Researcher: What is the target, and where does the binder sit?

Modeller: It is a glucan endo-1,3-beta-glucosidase from Neisseria, possibly a single domain. The site spans strands and loops, with a hydrophobic patch and several basic side chains. All structures and outcomes here are computed, not measured.

Researcher: The target sequence is: MKTKAALLLLPLLAAGCIYVEPPTNFPEFPDMSDNGRIKTPRHDREPHHRFPSDDSHAHLIRSANGECLDHSRSGYKGMITYSCHGERNQQFTFSRNRIMVDGLCLDVAGAKTEDGAPVIAYACHGDKNQQWYRDGRTIRSALNNKCLDVGKHGNQARMYRCDGSSGQRFDISRY

The starting minibinder, 69 residues long, is: MDLNKIITVTFGGKEYKITRRQLNKIYLETMEELSKIPSGDPEGKKLYDEKMKEFAKIFEELNKEDDKQ

In silico complex, binder last:
Amino acid sequence: MKTKAALLLLPLLAAGCIYVEPPTNFPEFPDMSDNGRIKTPRHDREPHHRFPSDDSHAHLIRSANGECLDHSRSGYKGMITYSCHGERNQQFTFSRNRIMVDGLCLDVAGAKTEDGAPVIAYACHGDKNQQWYRDGRTIRSALNNKCLDVGKHGNQARMYRCDGSSGQRFDISRY
Amino acid sequence: MDLNKIITVTFGGKEYKITRRQLNKIYLETMEELSKIPSGDPEGKKLYDEKMKEFAKIFEELNKEDDKQ
Repeated sequence: MKTKAALLLLPLLAAGCIYVEPPTNFPEFPDMSDNGRIKTPRHDREPHHRFPSDDSHAHLIRSANGECLDHSRSGYKGMITYSCHGERNQQFTFSRNRIMVDGLCLDVAGAKTEDGAPVIAYACHGDKNQQWYRDGRTIRSALNNKCLDVGKHGNQARMYRCDGSSGQRFDISRY
Repeated sequence: MDLNKIITVTFGGKEYKITRRQLNKIYLETMEELSKIPSGDPEGKKLYDEKMKEFAKIFEELNKEDDKQ
């Protein structure tokens, strides 16, 4: 790889990198806490109705169609489903209303509101497109209350109107 | 999260002082360049995984600091 060493070894040169947009205001988080972390009181059935709140353990997020949510290591930057293997890119943690993998937050790309919006892993910033809640077995975005879906666009995770399909139902288990 | 806060990060054993915003940009640019390596190249896959792990450690520590408030 002829260019990778110069680019990857010299983050100091990136000190001349572009500045990003100004900070965004972070709206107050809807109640998802459990013991000060993540919970929803009454529709939380073990473990289908809330995000886990009580551990340093990683979790698998398995769709009803049998595969695991996966932070892709190929050229595709979005979240996918893949055979469950439990490596780092399938290990999720939960804090407040965040769903995290590889130190990054699940993110509705570009805060897009239409059906088919890609779900990615991105640096945590706390805006609504990185705020999630569990409703039954669904995982929904606080941005527009749509459902995480892995059944409508190949193996890619995208946001769709909630329709009860198996690609929108997830089980979360300790790893 | 304060994107303008200067943080200290370590790459290759050397410390750098950059903003959160700069770190995010470096991450995106680095992983974009790495994604250009053909998917069947085992050296490319190894390099991608090593860099992702390095960035993940940095992000995990920053997330912990943010959560302390």

What does Y27I+E32T do?

Modeller: Predicted affinity is much lower. In the binder's first helix, Y27 rests against target L104, while E32 grazes target K77. The mutant has no reliable pose. Losing the aromatic ring may matter, but the two effects cannot be separated.

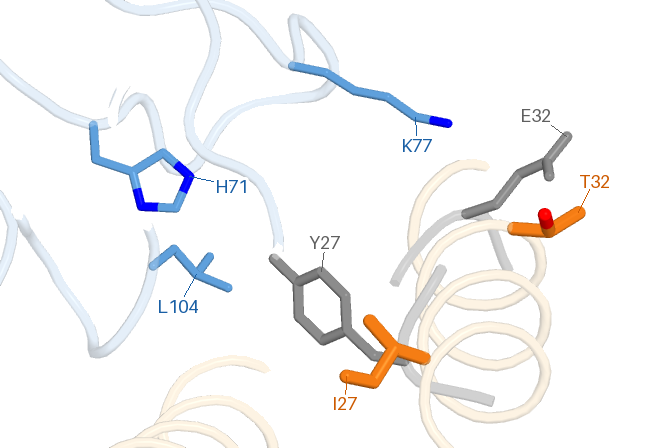
Y27I+E32T overlaid on the earlier pose near target H71, K77 and L104, with old side chains gray, new ones orange and target residues blue. These views use one predicted model apiece and draw its polar contacts as dashes; the description keeps to bonds found in a majority of the models.

Researcher: And D67Y, in the second helix?

Modeller: It is predicted to impair binding severely. D67 forms a hydrogen bond with target S95 and a salt bridge with target R98. Tyrosine lacks the negative charge, which may explain why no dependable pose emerges.

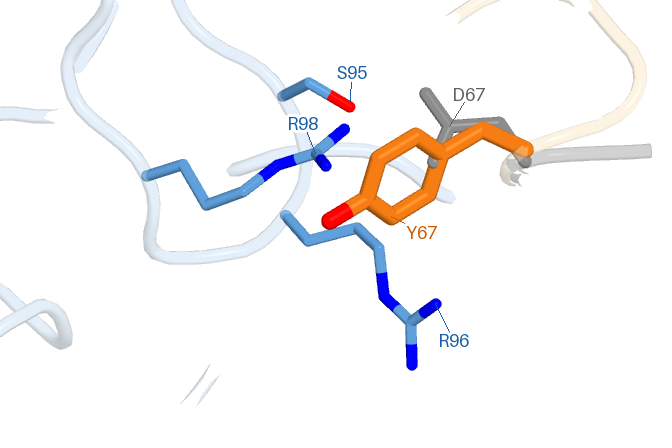
D67Y overlaid on the earlier pose, with target S95, R96 and R98.

Researcher: What about Y16Q+Y27V?

Modeller: This mutant is far less likely to bind, by the model, and its placement is uncertain. It removes the rings that meet target L12, from the binder's second strand, and target L104. Either loss could be responsible.

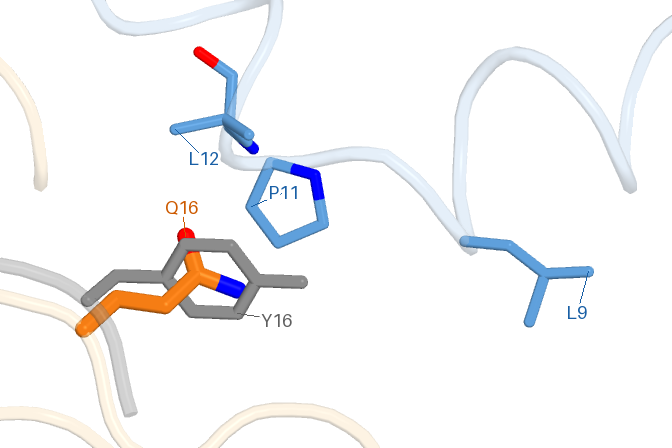
Y16Q overlaid on the earlier pose, with target L9, P11 and L12.

Researcher: How does I37L fare?

Modeller: Predicted affinity is higher, making this the best design so far. Neither side chain at this loop position keeps steady contact with the target. The pose shifts and binder K25 gains contact with target C17, so the benefit may be indirect.

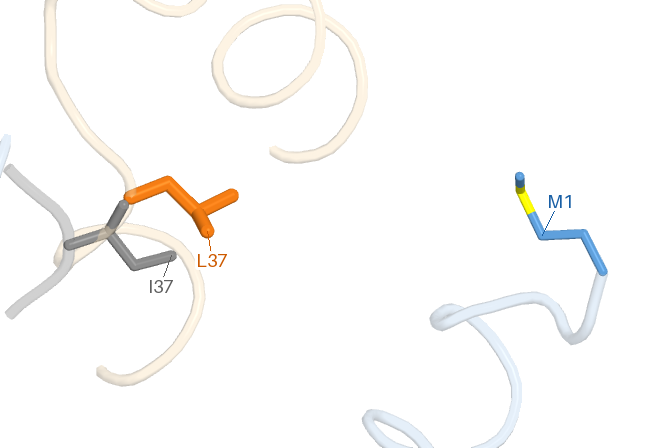
I37L, with target M1.

Researcher: With L37 carried forward, what does E29L+M52D do?

Modeller: It is predicted to impair binding greatly, leaving no trustworthy pose. E29 in the first helix only brushes target P11, A14, A15 and C17, while M52 in the second lies against target D102. An aspartate there could repel D102, although E29L may contribute too.

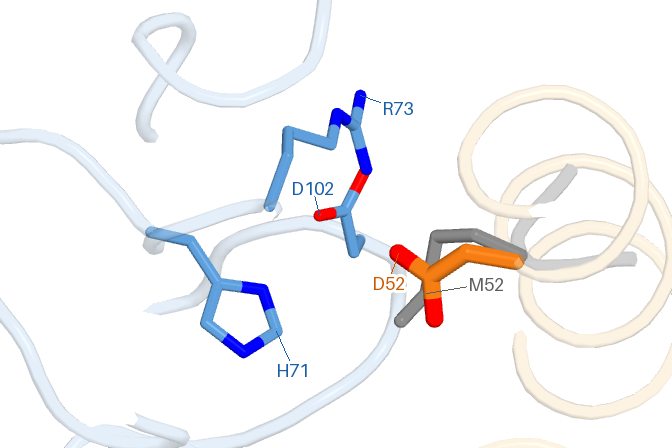
M52D overlaid on the earlier pose, with target H71, R73 and D102.

Researcher: And M52D+D67Q?

Modeller: Predicted affinity is far lower, and the pose is again unresolved. Besides placing an acid near target D102, this mutant neutralizes the binder's salt-bridge partner for target R98. Both changes plausibly spoil the charge match.

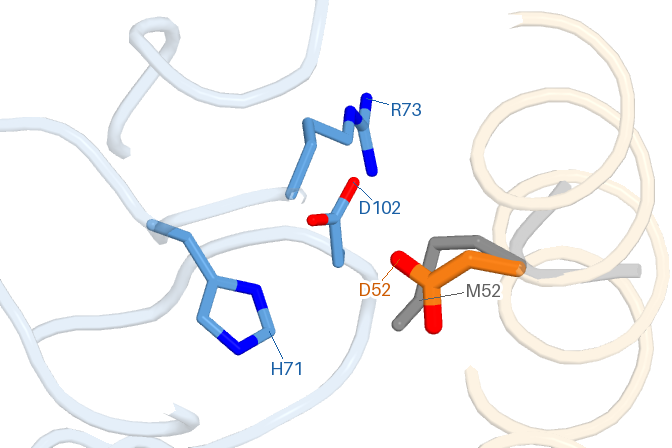
M52D on the earlier pose, beside target H71, R73 and D102.

Researcher: What happens with M1T+S39E?

Modeller: The mutant is more likely to bind, by the model, and becomes the best design so far. Both positions are in loops. Binder M1 leans on target H125, whereas threonine only skims C124 and H125. E39 brushes target S74 and G75, where serine has no lasting contact. The pose shifts, and binder K25 loses target A14 and C17. These contacts do not explain the gain.

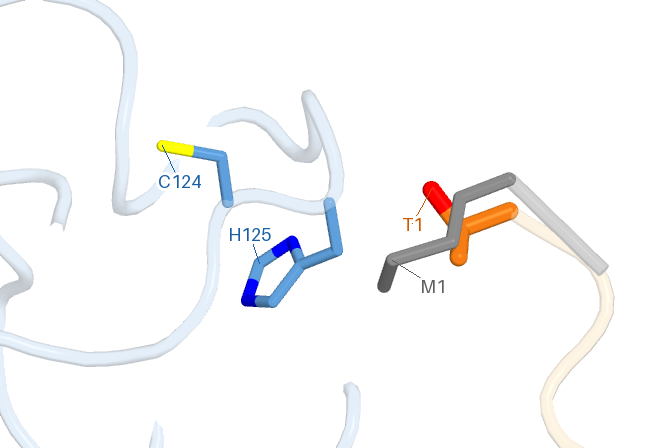
M1T, with the old binder overlaid on the new pose near target C124 and H125.

Researcher: Keeping those, what about F59Y?

Modeller: Predicted affinity is much lower, with no reliable pose. F59 in the second helix nestles against target G103, L104 and A123. Tyrosine adds only a hydroxyl, which may be costly to bury in this largely nonpolar patch.

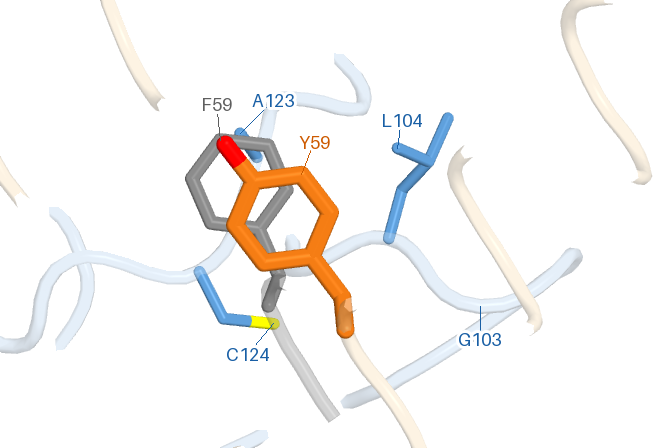
F59Y, with target G103, L104, A123 and C124.

Researcher: And the combination L37I+F59Y?

Modeller: It is predicted to impair binding, though less than F59Y alone. Restoring isoleucine removes a faint contact with target T3, and in a shifted pose Y59 still meets target G103, L104 and A123. So tyrosine can fit, but the contacts leave the milder loss unexplained.

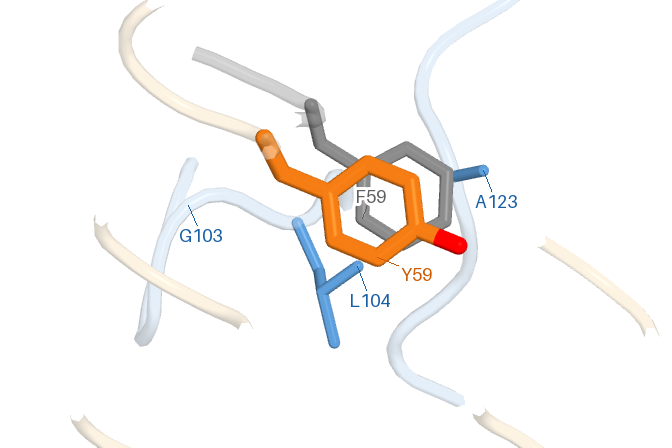
F59Y, with target G103, L104 and A123.

Researcher: What does K25N do?

Modeller: By the model, it makes the design far less likely to bind. K25, in the first helix, now has no steady target partner, and asparagine merely grazes target G16 and I18. The binder moves and its E60 loses contact with target G103, suggesting an indirect cost.

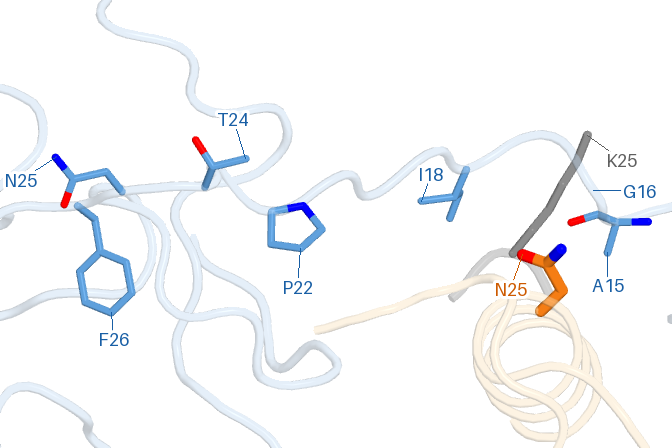
K25N, with nearby target residues including G16 and I18.

Researcher: How about L28E?

Modeller: Predicted affinity is far lower. L28, also in the first helix, presses against target Y122. The mutant cannot be placed with confidence, perhaps because a charged carboxylate is a poor partner for that aromatic surface.

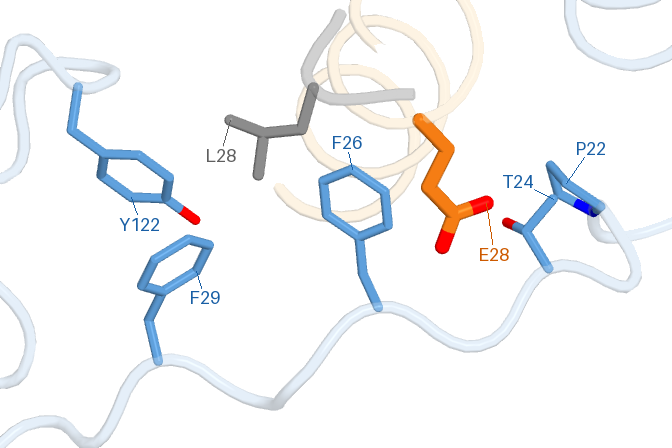
L28E overlaid on the earlier pose, with target residues including F26 and Y122.

Researcher: And L34V+N63I?

Modeller: That pair is predicted to impair binding sharply, with no dependable pose. L34 in the first helix touches target L7. N63 in the second meets target M100 and C124 and hydrogen-bonds to the G103 backbone. Valine has less reach and isoleucine's side chain cannot form that bond, so either could matter.

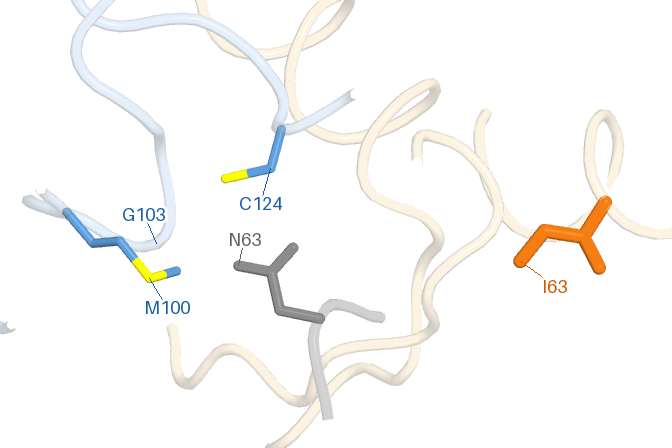
N63I overlaid on the earlier pose, with target M100, G103 and C124.

Researcher: What about Y16L+Y48D?

Modeller: Predicted affinity is much higher, and this becomes the best design so far. Y48 in the second helix contacts target R73 and hydrogen-bonds to the S72 backbone. Aspartate gives up that bond but keeps R73 and adds a salt bridge with target K77. Position 16 loses its light touch on target L12.

As the pose shifts, binder Y27 gains contact with target Y122 and a hydrogen bond to the A121 backbone, and binder M31 reaches target K77. An acid plausibly suits this basic loop, but neither substitution is assessed alone.

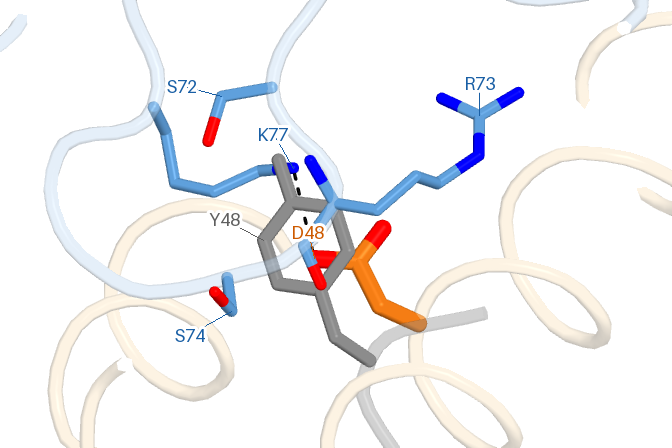
Y48D, with target S72, R73, S74 and K77.

Researcher: On that design, what does Y27W do?

Modeller: The mutant is much less likely to bind, by the model, and has no clear pose. Y27 fits against target L104 and Y122 while bonding to the A121 backbone. Tryptophan is bulkier and lacks the hydroxyl, so aromatic character alone seems insufficient.

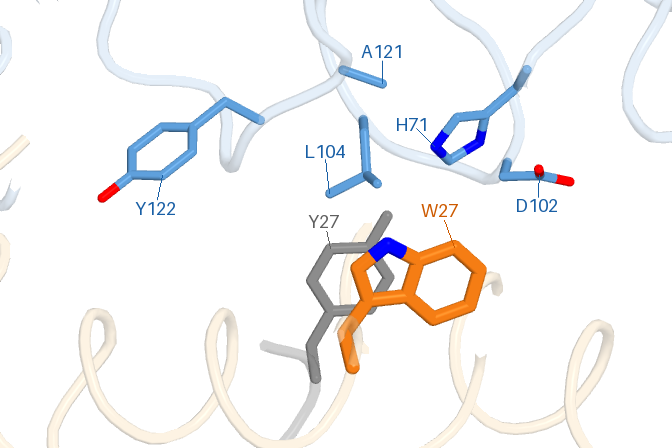
Y27W, with target residues including L104, A121 and Y122.

Researcher: And D48Y+F59Y?

Modeller: Predicted affinity is lower. Y48 retains target R73 but loses the K77 salt bridge, while Y59 keeps phenylalanine's partners. In the shifted pose, binder N63 gains target C124, but binder N24 and Y27 lose target Y122, and the bond to A121 disappears. Since F59Y is unfavorable by itself in an earlier design, the drop cannot be assigned to D48Y alone.

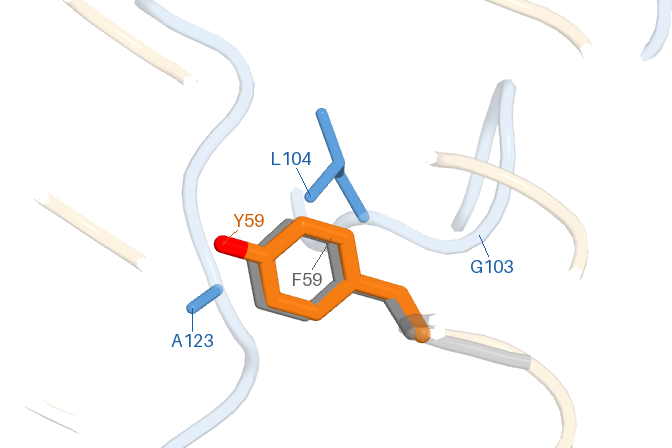
F59Y beside target G103, L104 and A123.

Researcher: How does K51D+F59L fare?

Modeller: It is predicted to impair binding heavily, and the pose is uncertain. K51 in the second helix has no stable target contact. Leucine may cover target G103, L104 and A123 less well than F59 does, though the charge reversal could also contribute.

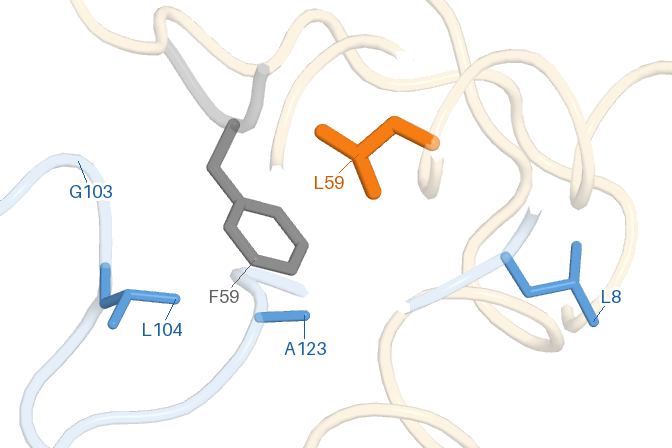
F59L overlaid on the earlier pose, with target L8, G103, L104 and A123.

Researcher: Which design is best overall?

Modeller: The one carrying M1T+Y16L+I37L+S39E+Y48D. Its predicted affinity is much higher than the starting design's, and its interface is modelled with confidence. Its sequence is: TDLNKIITVTFGGKELKITRRQLNKIYLETMEELSKLPEGDPEGKKLDDEKMKEFAKIFEELNKEDDKQ

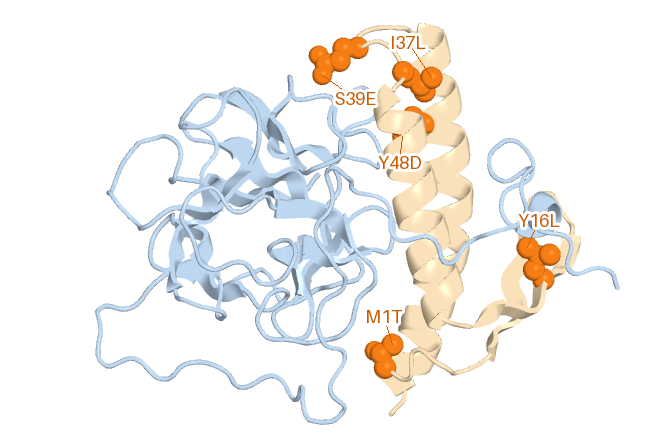
The final complex, with the target pale blue, the binder pale orange and side chains that differ from the start as orange spheres.

Researcher: What does this target want from a binder?

Modeller: The predictions favor two helices covering the patch around target L104 and Y122. On the binder, that means tyrosine at 27 for packing and a backbone hydrogen bond, leucine at 28 against target F26 and Y122, and phenylalanine at 59. Binder M52 lies against target H71, R73 and D102, and binder N63 bonds to the target's G103 backbone. Around these, the binder's acids meet the target's bases: D48 with K77, D49 with R73, and D67 with R96 and R98.

The predictions disfavor K25N, Y27W, L28E, F59Y and D67Y individually. Smaller aliphatic residues at 27 or 59, aspartate at 52 and isoleucine at 63 also look best avoided, though that evidence comes only from paired substitutions.